Designing a minibinder against glutaconyl-CoA decarboxylase subunit gamma

The target, from the Eubacteriales glutaconyl-CoA decarboxylase subunit gamma: MSKYIIKVNGNPYEVEVQEIGGPGAPMAPVAVKPKGKASAQAGKAAQPAQPVVASAGDVAAPMPGTVLKVKVTAGETVKKGQVLLILEAMKMENEIVAPSDGKVAALNVEAGKSVSAGEVMVTIA

The 85-residue starting binder: SNPYHYGAIDILKEMFEIIEKYKKEGKLSKEDREKMEELRIVGNIAIKLWEELLKKGEPEEVFGKIYIRMFKNFVKRIEKILKNN

This is the structural model for those sequences.
């Protein structure tokens, strides 16, 4: 039996996968136990394994990777959903988009830069 | 097997690594086949969880859409490997 925790917006969801029947039987999913906002058992002295998104207009890397291309410049006005840069992770190209309308107040990356999860790449003001 | 905890990134990394192992080795051991079947199930559940949260307008669209796309890609690749073996 294997147990996985899938974190969605900082909320952990527990998934158990178990073998049903004997050898050669197909695996079946088990109940997913969604934990709501009040998932307090991890909240006390929990080490901060925070979501990688900062507030106040910061656009952080969702995962470690390499910036392949930057499509905006500092001072540029952008619209929500506009592609800001391309991040390569796990051999997939990912479009990082503006979460809101605004202006590029800071651009902290360039093509070829490696980033860690949570590293602020762009600030939209 | 022992219980352990994974975030979305860790699950994606595990899926990526087992796919890359298969591509390098060109064959699928019984152990790796069982792990791929497990990861296929977990990946499909992750997709459903993220899609439901996006419907509620709750999550940050950048992360949710990226994770869903990556999970869908890796699940499809695992399914193809399992079908051919």
């Amino acid at each position: 039996m294997s147990k996985y925790i899938i974190k969605v917006n900082g909320n952990p969801y527990e998934v158990e996968v178990q073998e049903i029947g004997g050898p050669g039987a197909p695996m079946a999913p088990v109940a997913v136990k969604p934990k709501g906002k009040a998932s307090a058992q991890a909240g006390k002295a929990a080490q901060p394994a925070q979501p990688v998104v900062a507030s106040a207009g910061d656009v952080a890397a969702p995962m470690p990777g390499t910036v392949l291309k930057v499509k905006v410049t500092a001072g540029e006005t952008v619209k929500k959903g506009q592609v800001l840069l391309i991040l390569e992770a796990m051999k997939m190209e990912n479009e990082i988009v503006a979460p809101s309308d605004g202006k590029v107040a800071a651009l902290n990356v360039e093509a070829g830069k490696s980033v860690s999860a949570g590293e602020v790449m762009v600030t939209i003001a | 097997s022992n219980p352990y905890h994974y975030g979305a990134i860790d699950i994606l990394k595990e899926m990526f690594e087992i796919i890359e192992k298969y591509k390098k080795e060109g064959k699928l051991s019984k152990e790796d086949r069982e792990k791929m079947e497990e990861l296929r199930i977990v990946g499909n559940i992750a997709i459903k969880l993220w899609e439901e949260l996006l419907k509620k307008g709750e999550p940050e669209e950048v992360f949710g859409k990226i994770y869903i796309r990556m999970f869908k890609n890796f699940v499809k690749r695992i399914e193809k490997i399992l079908k051919n073996n």

The site had two main parts. Target strand residues Y4, I6, V8, Y13, V15 and V17 met mostly the binder's second helix, while target P62, M63 and M90 through N94 met its first and third helices. Every structure, gain, loss and tie described here was computed rather than measured. Each mutant was built on the best design so far, the current lead, and compared with it.

F16W/P59Q changed a first-helix phenylalanine lying against target M90 and K91, and a loop proline grazing target N9. In a word, the prediction was worse. The tryptophan kept only M90, and binder E20 also stopped packing against K91, suggesting that the larger ring fitted poorly, though P59Q may have contributed.

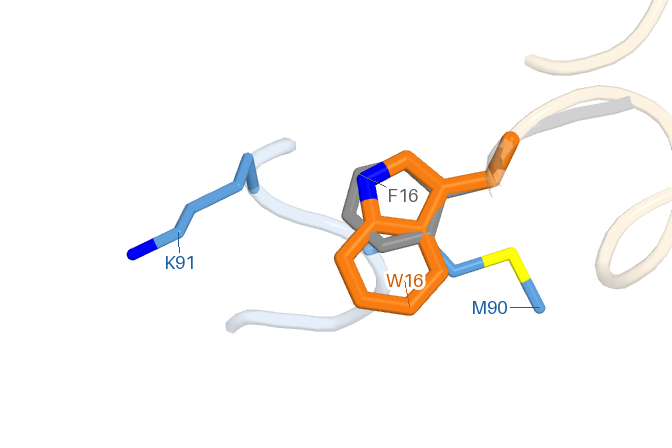
F16W beside target M90 and K91, with the old side chain gray, the new one orange and target residues blue. In every panel, a dashed line is a polar contact in that particular model; the text goes by what most predictions agree on, which may be fewer bonds.

G7D replaced a strand glycine that brushed target I5 and K7. After this substitution, the binder was expected to bind more loosely. It shifted, gaining backbone hydrogen bonds to target K7 but losing hydrogen bonds to target S2 and Y4 and a contact with I6, apparently a poor trade.

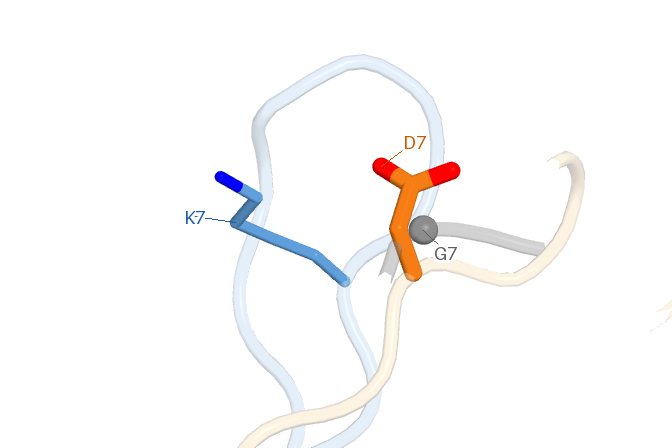
G7D beside target K7.

Y4I/E38V altered a strand tyrosine at the interface's edge and a second-helix glutamate hydrogen-bonded to target S2 and Y4. With both swapped in, predicted binding ended up much like the current lead's. In a shifted pose, the valine met target V8, Y13 and V32, perhaps offsetting lost hydrogen bonds with nonpolar contact.

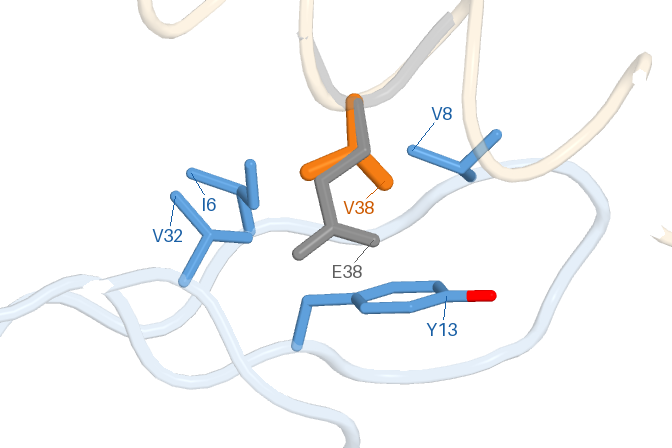
E38V with target I6, V8, Y13 and V32.

E38D/R69W shortened that glutamate and replaced a third-helix arginine that touched target M92 and hydrogen-bonded to N94 and the E93 backbone. With this pair included, the binder was predicted to fall far behind the current lead. No reliable pose emerged, so contacts could not explain why.

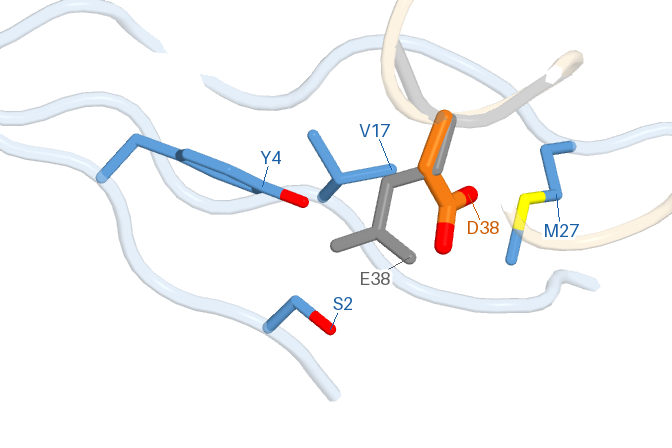
E38D, laid onto the earlier pose, with target S2, Y4, V17 and M27.

V42L/I66A enlarged a second-helix valine against target Y4 and I6 and trimmed a third-helix isoleucine against target N94. In the model, this rendered the binder far less sticky. Its placement was uncertain, leaving crowding at 42 and lost packing at 66 as guesses.

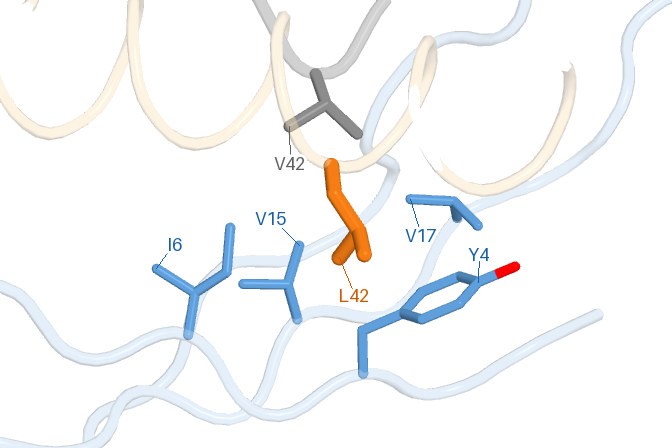
V42L with target Y4, I6, V15 and V17.

G7D/W50L combined the strand aspartate with replacement of a second-helix tryptophan resting on target V8. The pair was predicted to enhance affinity and became the current lead. The leucine kept V8, the aspartate lay against target K7, and binder Y4 gained backbone hydrogen bonds to target K3 and I5. Since G7D alone had ranked lower, W50L made the difference, perhaps because a smaller side chain let the shifted strands pair.

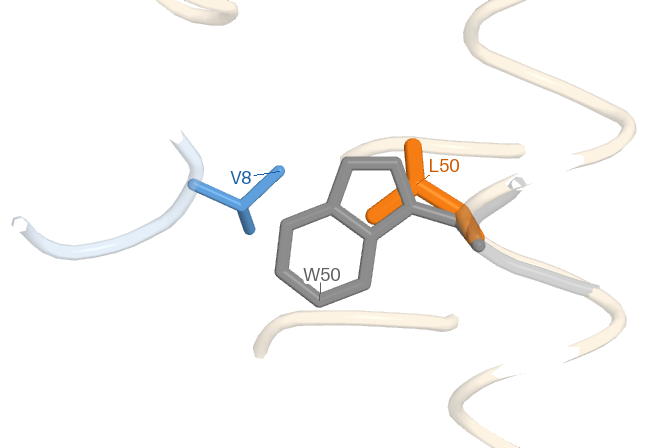
W50L beside target V8.

I66N/N73K changed third-helix residues touching target P62 and N94, and target M92, respectively. The computed verdict, in a word, was worse. The lysine kept M92 and the new asparagine hydrogen-bonded to the target E95 backbone, which may not have repaid the cost of burying a polar group.

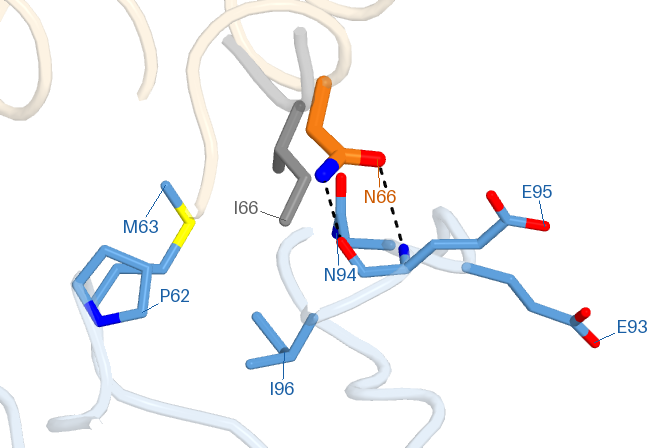
I66N with target P62, N94 and E95.

P3Y/F63L replaced a loop proline against target K3 and I5, and a third-helix phenylalanine against target N9, A61 and P62. Afterward the binder was expected to bind tighter, and both were carried forward. The leucine lost A61, while the tyrosine added packing and a hydrogen bond with target E14, a plausible but unisolated source of the gain.

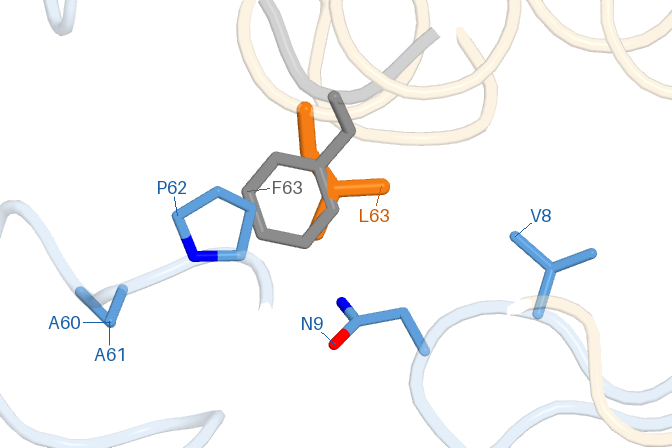
F63L with target N9, A61 and P62.

L49V/L63R changed a second-helix leucine among target I6, Y13, V15 and V32, and the leucine against target N9 and P62. Swapping these in gave a weaker predicted binder. The arginine hydrogen-bonded to N9, but the valine no longer reached I6 or V15, possibly leaving that hydrophobic patch underfilled.

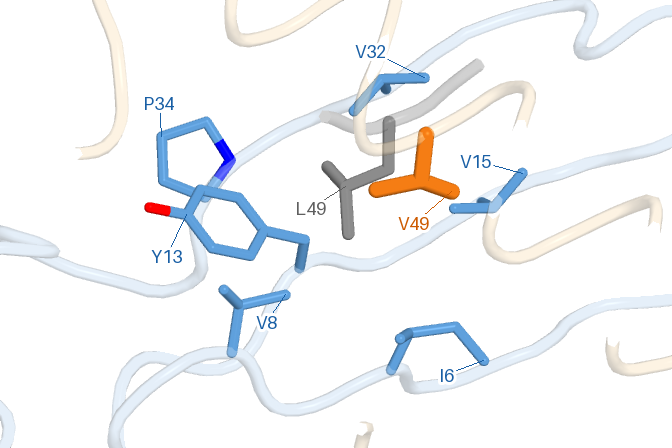
L49V with target I6, Y13, V15 and V32.

L63R/M70V paired the same arginine with replacement of a third-helix methionine nestled among target M63, A89, M90 and M92. As long as both were included, the binder was expected to trail the current lead badly. The valine touched only M92 and was probably too short, although the arginine could have shared the blame.

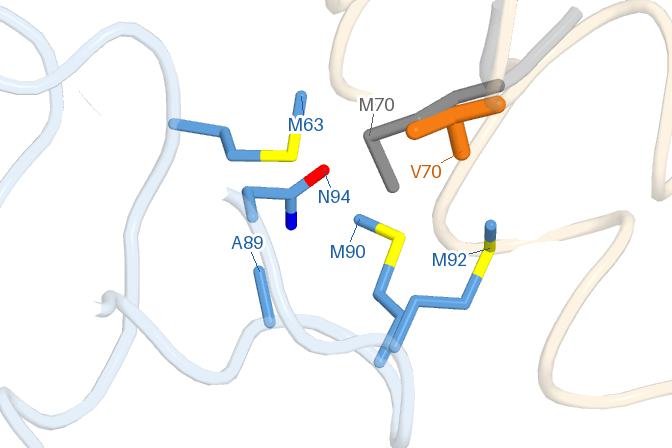
M70V with target M63, A89, M90 and M92.

S1R changed the binder's first residue, which skimmed target K3. It rendered the modelled binder far less sticky. The arginine found no lasting partner, and the contacts did not explain so large a drop.

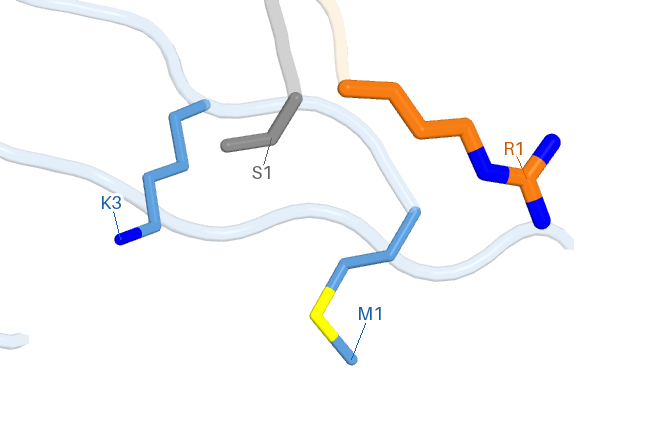
S1R with target M1 and K3.

P59V replaced the loop proline, now resting on target V8. Compared with the current lead, it was predicted to enhance affinity, and it was kept. The valine only grazed V8, but binder E58 gained a backbone hydrogen bond to target Y13, suggesting that removing proline's constraint let the loop settle.

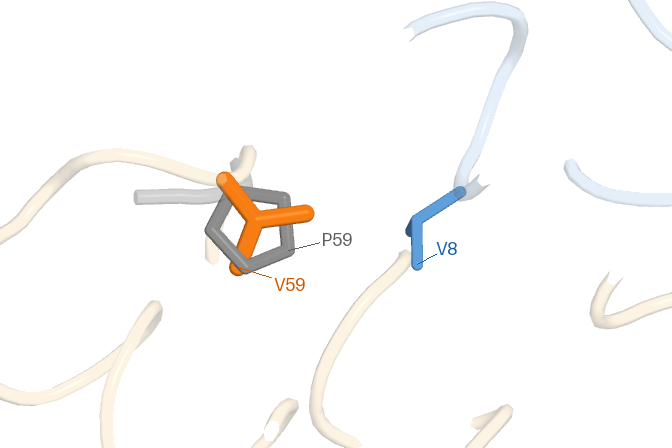
P59V beside target V8.

N2W/I66N changed a loop asparagine near target K3 and the isoleucine against target N94. In brief, the prediction was far worse. Both positions kept their partners, while binder Y67 lost its packing against target P62. Both mutants containing I66N had ranked lower, hinting at a nonpolar preference, though neither isolated it.

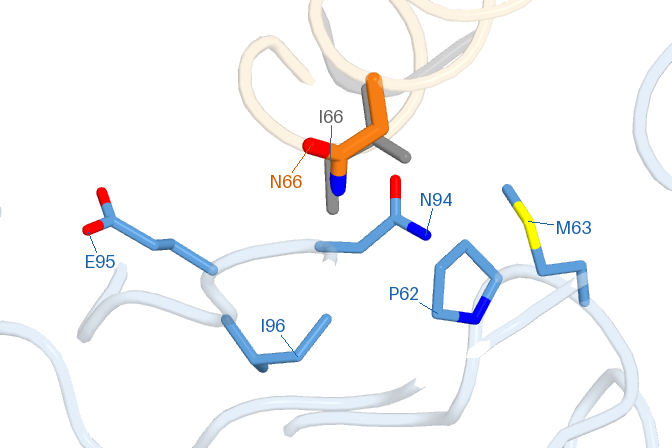
I66N with target P62, M63 and N94.

E58R reversed the charge of the loop residue with a backbone hydrogen bond to target Y13. After it, the binder was expected to bind as before, and the current lead stood. The bond survived, presumably being indifferent to the side chain, and nearby target K37 imposed no evident penalty despite its like charge.

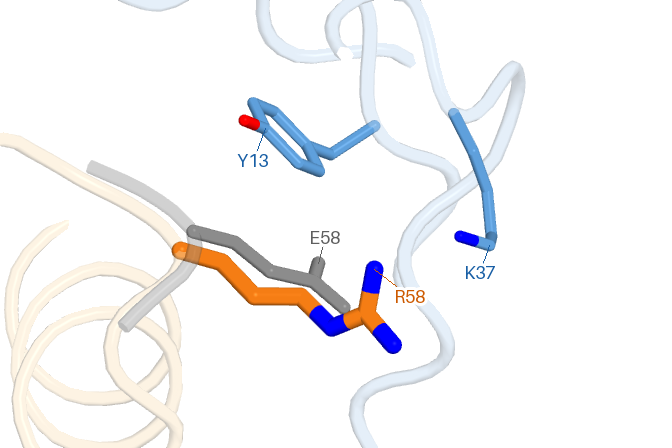
E58R with target Y13 and K37.

Y3V/L63F replaced the tyrosine on target K3, I5 and E14, and the leucine on target N9 and P62. Swapping these in gave a stronger predicted binder, which became the current lead. The valine gave up E14, but the phenylalanine and binder L53 both reached target V8. Better hydrophobic packing may have outweighed the lost hydrogen bonds to target E14 and Y13.

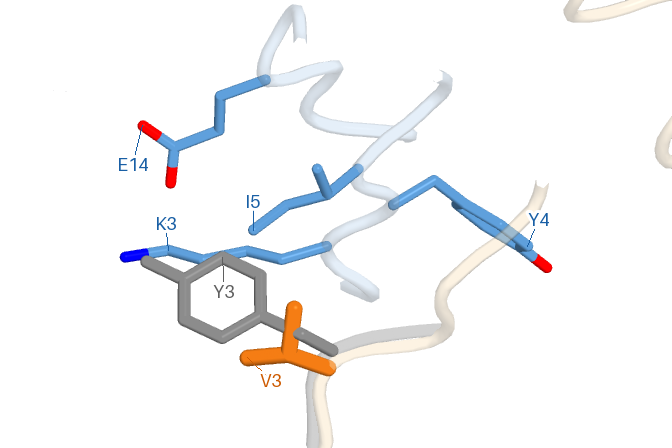
Y3V with target K3, I5 and E14.

E52Q/F63I altered a second-helix glutamate against target P34 and the phenylalanine spanning target V8, N9 and P62. With these included, the binder was predicted to underperform the current lead. The glutamine kept P34, whereas the isoleucine held only P62, pointing to the lost ring as the likelier cause.

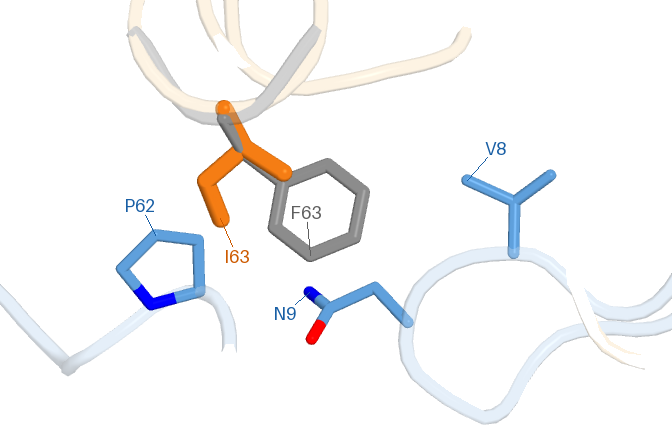
F63I with target V8, N9 and P62.

N2D put a negative charge on the loop position that brushed target K3. In the model, it left the binder about as sticky, and it was not kept. A backbone hydrogen bond to K3 appeared, perhaps too near the flexible chain end to matter.

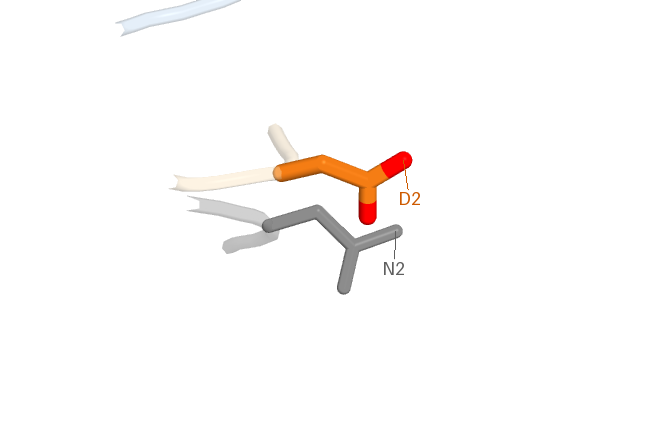
N2D, with no target residue close enough to be drawn.

E37D/M70Q changed a second-helix glutamate with no steady partner and the methionine among target M63, A89, M90 and M92. The pair was predicted to preserve affinity, leaving the current lead in place. The glutamine kept M63 and M92 and hydrogen-bonded to the A89 backbone, so its similar length apparently let it stand in for methionine.

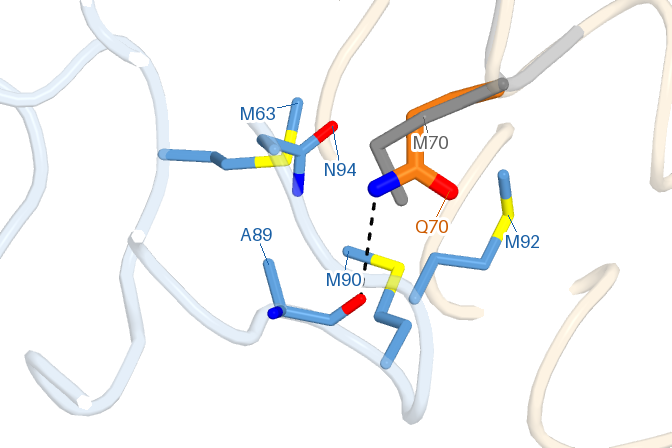
M70Q with target M63, A89, M90 and M92.

The best design overall carried P3V/G7D/W50L/P59V and ranked far above the start, with a confidently predicted interface: SNVYHYDAIDILKEMFEIIEKYKKEGKLSKEDREKMEELRIVGNIAIKLLEELLKKGEVEEVFGKIYIRMFKNFVKRIEKILKNN

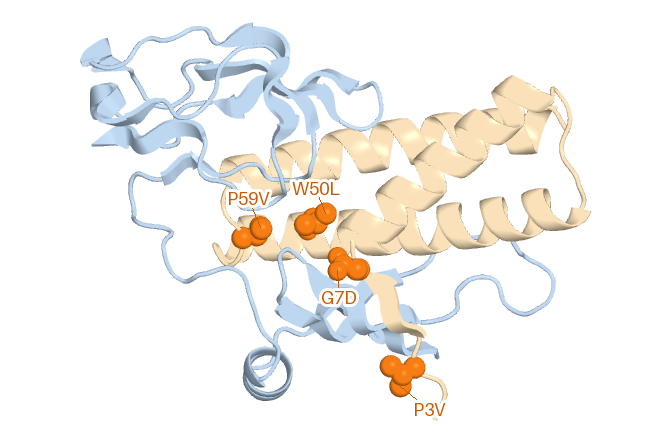
The final complex, with the target pale blue, the binder pale orange and side chains that differ from the start as orange spheres.

Against this target, the predictions favored backbone pairing of binder residues 4, 6 and 8 with target K3, I5 and K7, beside a hydrophobic helix face of binder V42, I45, L49, L50 and L53. In the binder, they preferred leucine to tryptophan at 50 alongside D7, and valine to proline at 59. Paired substitutions suggested, less firmly, phenylalanine at 16 for target M90 and K91, phenylalanine or leucine at 63 for target N9 and P62, isoleucine at 66, and a long methionine or glutamine at 70 for the target's methionine cluster. Binder E20 and R69 supplied polar links to target K91 and N94. The predictions disfavored arginine at binder position 1, as well as combinations that put short side chains at 49, 66 or 70, arginine or isoleucine at 63, or tryptophan at 16 or 69.